# A nanobody against an EthD domain protein from Sphingobium

The target, an EthD domain-containing protein from Sphingobium: MALNGAKPGEEAEFERWYDEVHIPEILSVPGFVSARRFRIVNTNVQGGGGWSNMSLYEIETDDLPGALGALQGALGPLTPAMDASASANLIGSEIRIFTA

The starting nanobody: QVQLQESGGGLVQAGGSLRLSCAASGGDVRALAMAWFRQAPGKAREFAAGIRQYSDKTDYEDSVKGRFTISRDNAKNTMYLQMNSLKPEDTAVYYCAAVPNLFVYQLDPEDLYDYWGKGTQVTVSS

The site centers on a helical stretch of the target bearing Pro65, Leu68, Gly69, Leu71 and Gln72, followed by a loop from Leu75 to Leu78. Ala2, Ile26, Tyr57, Asn89 and Ile91 lie nearby. The nanobody meets the helix with its CDR1 and CDR2 loops, while CDR3 spreads across helix, loop and strands.

All structures and binding effects described here come from prediction rather than experiment. Numbering runs sequentially along each chain, not by an antibody scheme. Every mutation is in the nanobody and is judged against the parent sequence, the best design so far.

## Gln53→Pro + Leu102→Ile

Gln53 in CDR2 rests on target Gln72. Leu102 in CDR3 touches target Leu68, Leu71, Asn89 and Ile91, and its backbone hydrogen-bonds to Gln72 and Asn89. The pair is predicted to be helpful and enters the parent sequence. Pro53 still meets Gln72, while Ile102 keeps the hydrogen bonds and packs only on Leu68 and Ile91. Both new residues restrict the backbone, which may steady the loops.

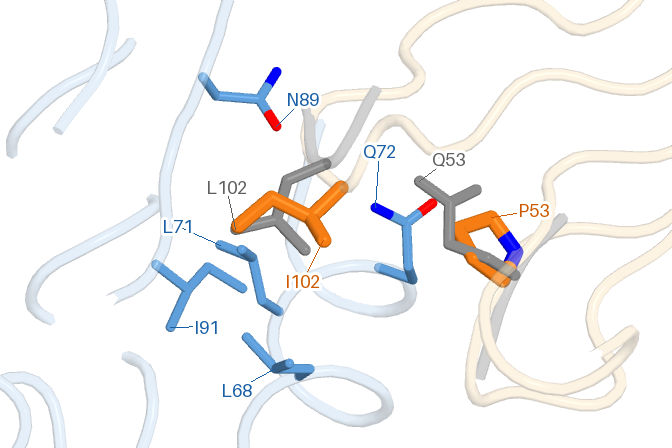
Leu102→Ile and Gln53→Pro near target Leu68, Gln72 and Ile91, with old side chains gray, new ones orange and target residues blue. In every panel, a dashed line is a polar contact in that particular model; a bond that most other predictions lack is treated as absent in the text.

## Ala31→Ser + Arg52→Phe + Pro53→Leu + Val99→Asn

Arg52 hydrogen-bonds to target Gln72, and both it and Pro53 pack there; Ala31 and Val99 make no lasting contact. The calculation strongly disfavors this design and finds no reliable binding arrangement. Phenylalanine cannot supply arginine's hydrogen bond, one of several possible causes.

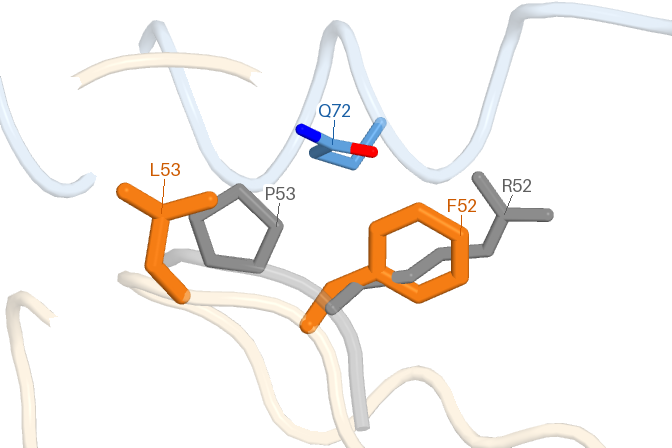
Arg52→Phe and Pro53→Leu beside target Gln72.

## Pro53→Asn + Ile102→Gln

Pro53 lies against target Gln72, and Ile102 against Leu68 and Ile91. Replacing both is predicted to be very harmful, leaving the complex poorly defined. A polar amide probably suits those hydrophobic neighbors badly, and proline's rigidity is lost too.

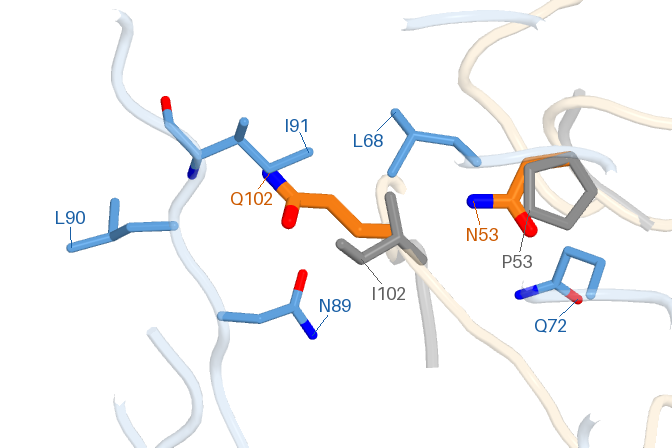
Ile102→Gln and Pro53→Asn, overlaid on the parent's pose, near target Leu68, Gln72 and Ile91.

## Ser55→Leu + Ile102→Val

Ser55 in CDR2 touches target Gly69, while Ile102 contacts Leu68 and Ile91. The calculation favors this design, which becomes the parent sequence. Leu55 reaches Gln72, Val102 keeps Ile91 and both backbone hydrogen bonds, and the nanobody's Gln106 gains contact with target Leu78. Leucine may cover more of the helix, while valine preserves isoleucine's branching near the backbone.

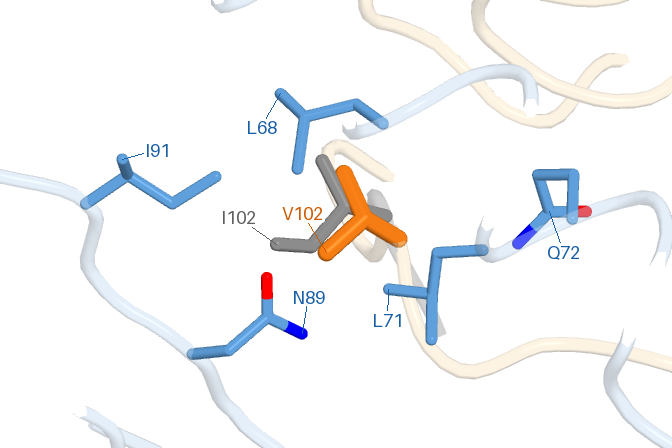
Ile102→Val among target Leu68, Leu71, Gln72, Asn89 and Ile91.

## Arg52→Ser + Gln106→Tyr

Arg52 leans on target Gln72. Gln106 touches target Pro77 and Leu78 and hydrogen-bonds to the latter's backbone. The predicted effect is severely harmful, and no dependable model emerges. Serine may be too short at 52, or tyrosine too bulky beside the target loop.

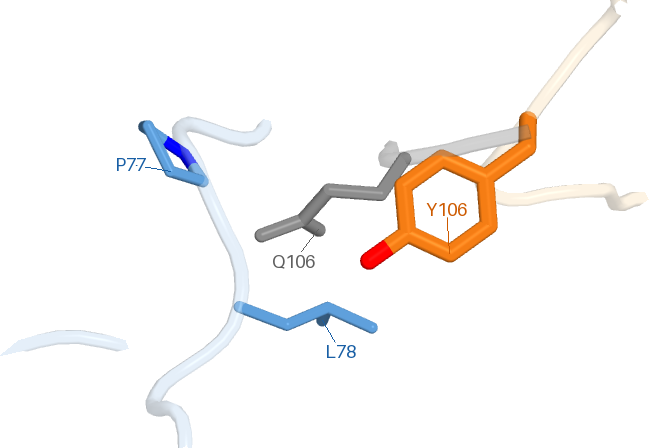
Gln106→Tyr next to target Pro77 and Leu78.

## Val102→Ala + Phe103→Leu

Val102 packs on target Ile91, and Phe103 occupies a largely hydrophobic patch formed by Ala2, Ile26, Tyr57, Leu71 and Asn89. This pair is heavily disfavored by the calculation, with the nanobody's placement now uncertain. Shrinking both side chains likely leaves the patch underfilled.

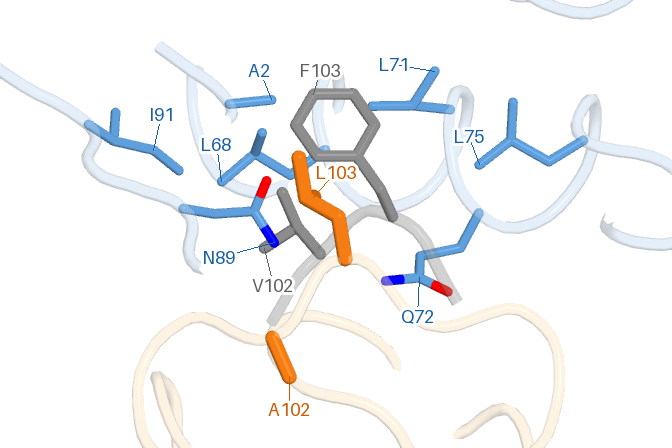
Phe103→Leu and Val102→Ala near target Ala2, Leu71, Asn89 and Ile91.

## Pro100→Asn + Tyr105→His + Gln106→Asp + Asp111→Gly

In CDR3, Pro100 grazes target Asn89, Tyr105 covers Leu75, Gly76 and Pro77, and Gln106 contacts Pro77 and Leu78. Asp111 touches target Ser85 and sits near the like-charged Asp83. Together the mutations are predicted to be helpful, and all are carried forward.

His105 stays on Gly76 and Pro77, while the other new residues make no persistent contact. The loop resettles: Val102 trades target Ile91 and its hydrogen bond to Asn89 for packing on Leu71, Phe103 leaves Ala2, and the Val104 backbone bonds to Gln72. Relief of charge repulsion may contribute, but no mutation can be credited alone.

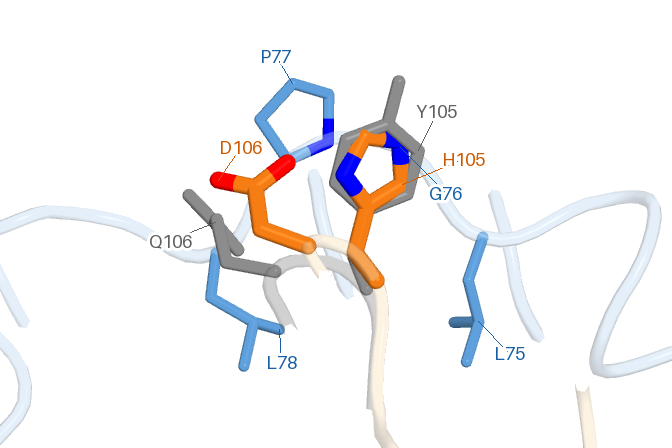
Tyr105→His and Gln106→Asp along target Leu75, Gly76, Pro77 and Leu78.

## Arg30→Lys + Pro53→Leu + Leu55→Pro + Asn101→Tyr

Arg30 in CDR1 contacts target Pro65, Pro53 and Leu55 meet Gln72, and Asn101 hydrogen-bonds to Asn89. Considerable harm is predicted, and the binding mode is unresolved. Moving the proline could reshape CDR2, and tyrosine may not fit asparagine's place.

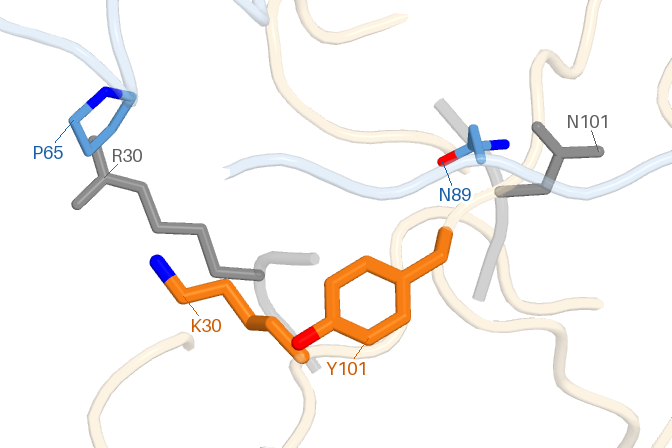
Asn101→Tyr and Arg30→Lys, superimposed on the parent's pose, with target Asn89 and Pro65.

## Tyr54→Pro + Leu55→Pro

Tyr54 lies on target Pro65 and Leu68, and Leu55 on Gly69 and Gln72. The calculation sharply disfavors the pair and yields no trustworthy complex. Three consecutive prolines probably distort CDR2, besides removing side chains that cover the helix.

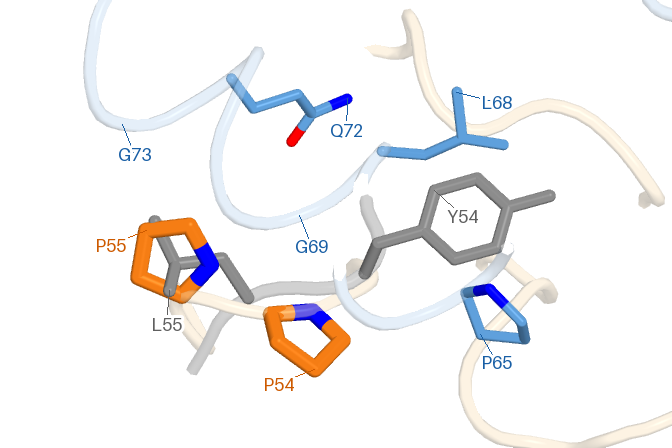
Tyr54→Pro and Leu55→Pro facing target Pro65, Leu68, Gly69 and Gln72.

## Ala31→Ser + Asn101→Ser

Ala31 has no regular target partner, whereas Asn101 hydrogen-bonds to target Asn89. These small changes are predicted to be very harmful. Ser101 keeps the bond, Ser31 remains out of contact, and Arg52 gains a hydrogen bond to target Gln72. However, Val102 shifts from target Leu71 to Leu68 and Ile91, Val104 loses its bond to Gln72, and His105 leaves Gly76. CDR3 may be seated less well, though these exchanges hardly explain so large a drop.

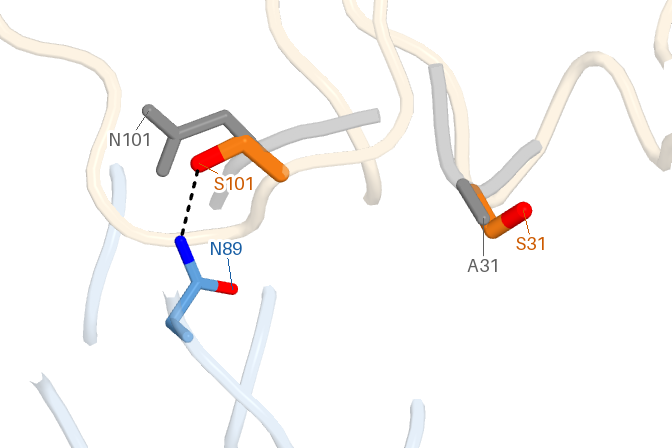
Asn101→Ser and Ala31→Ser, shown with target Asn89.

## Arg52→Pro + Tyr54→Phe

Arg52 contacts target Gln72, and Tyr54 contacts Pro65 and Leu68. This design is strongly disfavored by the calculation, which cannot place it with confidence. Phenylalanine keeps the ring, so proline seems the likelier disruption, although a role for the tyrosine hydroxyl remains possible.

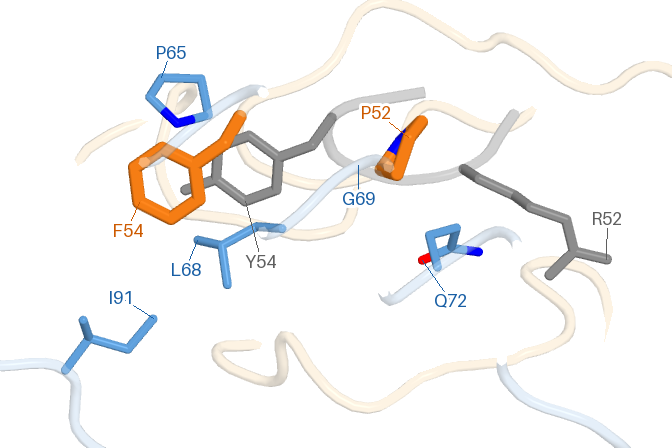
Tyr54→Phe and Arg52→Pro near target Pro65, Leu68 and Gln72.

## Arg52→Thr + Leu55→Asn + Val104→Ser + His105→Trp

Arg52, Leu55 and the Val104 backbone converge on target Gln72, while His105 rests on Gly76 and Pro77. The combination is predicted to do substantial harm. Thr52, Asn55 and Trp105 retain their predecessors' partners, and Phe103 gains Gln72, but Ser104 only brushes it. Pro53 leaves Gln72, Val102 leaves Leu71, and Asn101 loses its bond to Asn89, suggesting a looser fit across both loops.

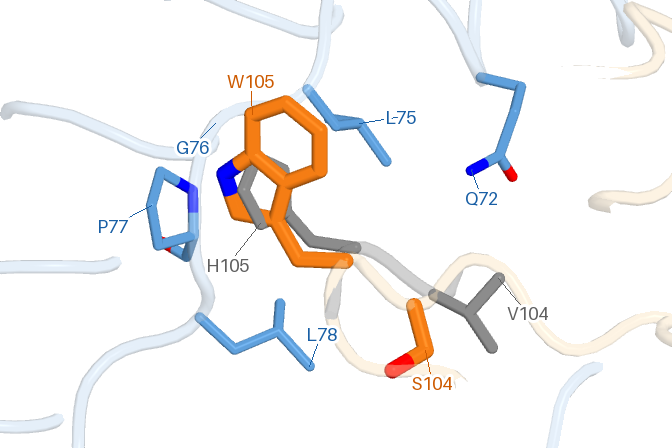
His105→Trp and Val104→Ser beside target Gln72, Gly76 and Pro77.

## Asn101→Met + Phe103→Leu

Asn101 bonds to target Asn89, and Phe103 packs against Tyr57, Leu71 and Asn89. The calculation weighs heavily against this pair, and no clear docking results. Losing a hydrogen-bonding amide and an aromatic ring together plausibly unseats CDR3.

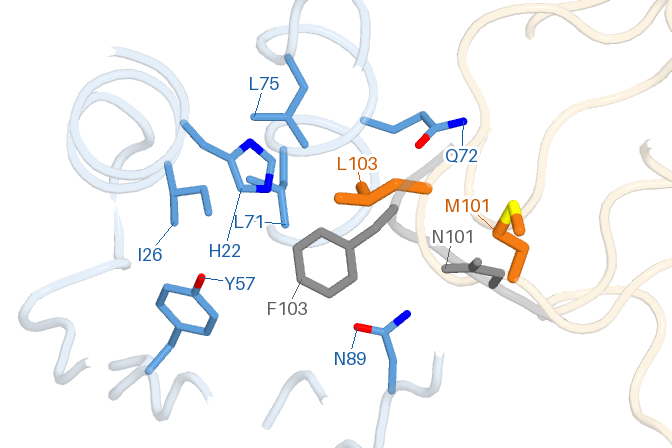
Phe103→Leu and Asn101→Met near target Tyr57, Leu71 and Asn89.

## Arg52→Phe + Leu55→Ser + Val102→Leu + His105→Tyr

Arg52 and Leu55 touch target Gln72, Val102 packs on Leu71, and His105 lies over Gly76 and Pro77. The mutations are predicted to be highly harmful, with no credible binding geometry. Three restore starting residues, which casts suspicion on Phe52, though the reversions may also undo earlier gains.

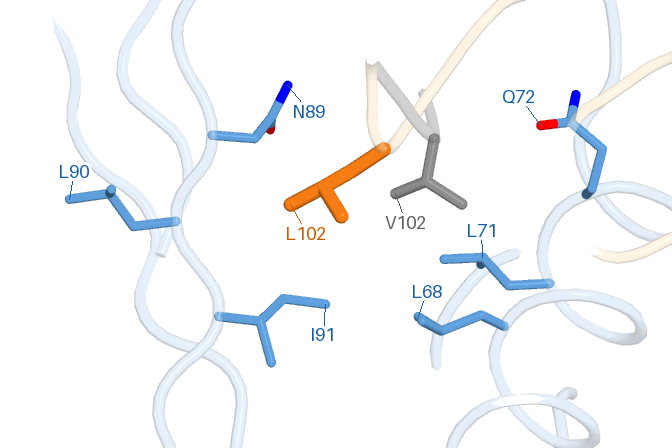
Val102→Leu among target Leu68, Leu71, Gln72 and Ile91.

## Pro53→Leu + Leu55→Phe

Both positions contact target Gln72, and Leu55 also covers Gly69. Their replacement is greatly disfavored by the calculation, and the modelled interface is unreliable. Larger side chains may crowd the helix, or CDR2 may miss proline's constraint.

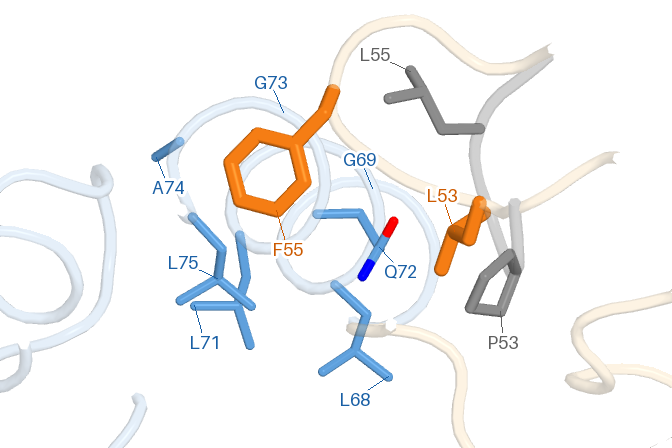
Leu55→Phe and Pro53→Leu, laid onto the parent's pose, near target Gly69, Gln72 and Gly73.

## Arg30→Lys + Pro53→Ile + Tyr54→Phe + Phe103→Leu

Arg30 and Tyr54 share target Pro65, Pro53 touches Gln72, and Phe103 sits against Tyr57, Leu71 and Asn89. The prediction is again very harmful, without a settled orientation. Every design containing Leu103 fares badly, hinting that hydrophobicity alone is insufficient there.

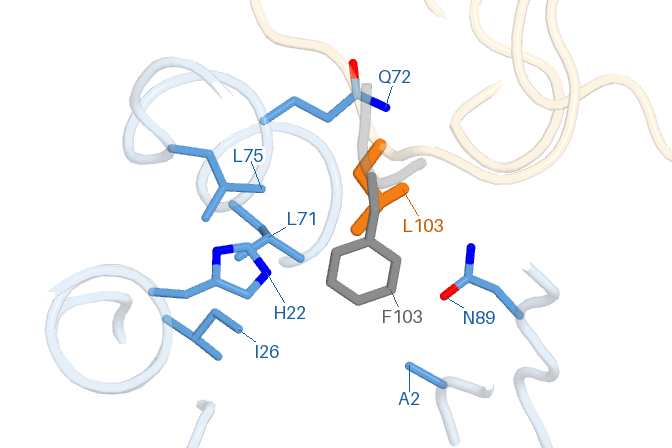
Phe103→Leu near target Ile26, Leu71, Leu75 and Asn89.

## Val102→Gln + Phe103→Met

Val102 and Phe103 both pack on target Leu71. The calculation disfavors the pair by a wide margin and offers no convincing complex. Glutamine brings polarity to a hydrophobic surface, and flexible methionine probably imitates a flat ring poorly.

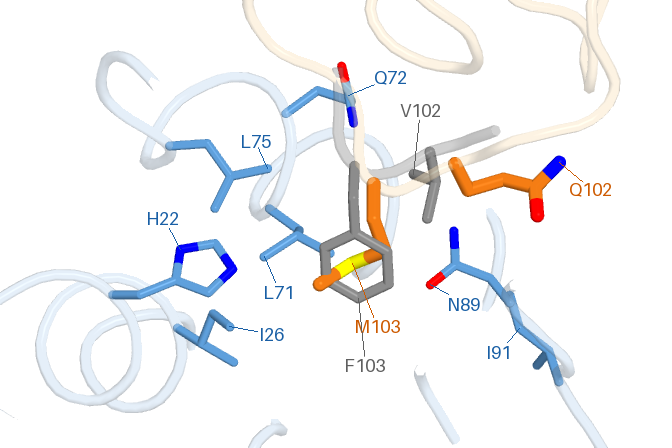
Phe103→Met and Val102→Gln near target Leu71, Asn89 and Ile91.

## Arg30→Ile + Phe103→Ser

Arg30 reaches target Pro65, and Phe103 contacts Tyr57, Leu71 and Asn89. A large harmful effect is predicted. Ile30 makes no stable contact, and Ser103 merely skims Gln72, Leu75, Leu78 and Asn89. Arg52 leaves Gln72, and Val102 slips from Leu71 to Ile91. Serine appears too small to anchor the loop, though the loss at Pro65 may also count.

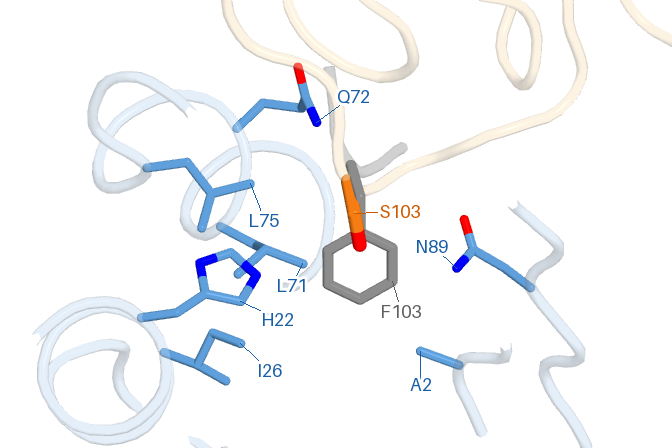
Phe103→Ser near target Ile26, Leu71, Leu75 and Asn89.

## The resulting nanobody

The best design carries Gln53→Pro + Ser55→Leu + Pro100→Asn + Leu102→Val + Tyr105→His + Gln106→Asp + Asp111→Gly. The calculation strongly favors it over the starting nanobody, with moderate confidence in its interface.

Its sequence: QVQLQESGGGLVQAGGSLRLSCAASGGDVRALAMAWFRQAPGKAREFAAGIRPYLDKTDYEDSVKGRFTISRDNAKNTMYLQMNSLKPEDTAVYYCAAVNNVFVHDLDPEGLYDYWGKGTQVTVSS

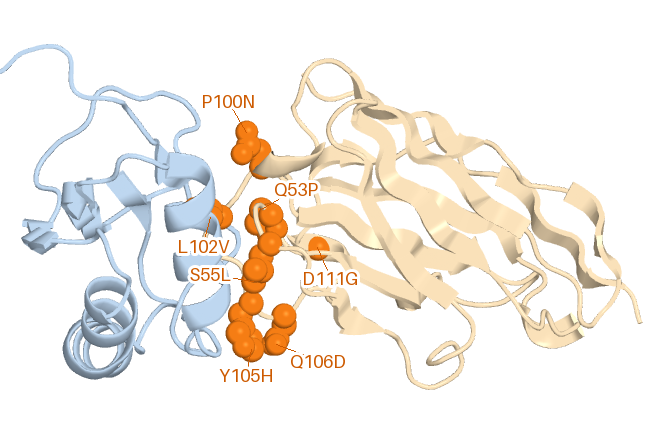
The final complex, with the target pale blue, the nanobody pale orange and side chains that differ from the start as orange spheres.

## What the target asks of a binder

Because mutations always come in groups, each preference is an inference. In CDR3, the predictions favor aromatic Phe103 against target Tyr57, Leu71 and Asn89, beside a compact, branched hydrophobic residue at 102, valine or isoleucine. They also favor Asn101 bonding to target Asn89, and His105 over Gly76 and Pro77.

Target Gln72 is the hub, accepting packing from long Arg52, rigid Pro53 and aliphatic Leu55, and forming hydrogen bonds with the backbone of Val102 and Val104. Arg30 and the Tyr54 ring cover target Pro65, with the ring extending to Leu68.

The predictions argue against replacing Arg52 or Phe103, making 102 polar or tiny, and removing Pro53 or adding further prolines to CDR2. An acidic residue at 111, near target Asp83, may also be best avoided.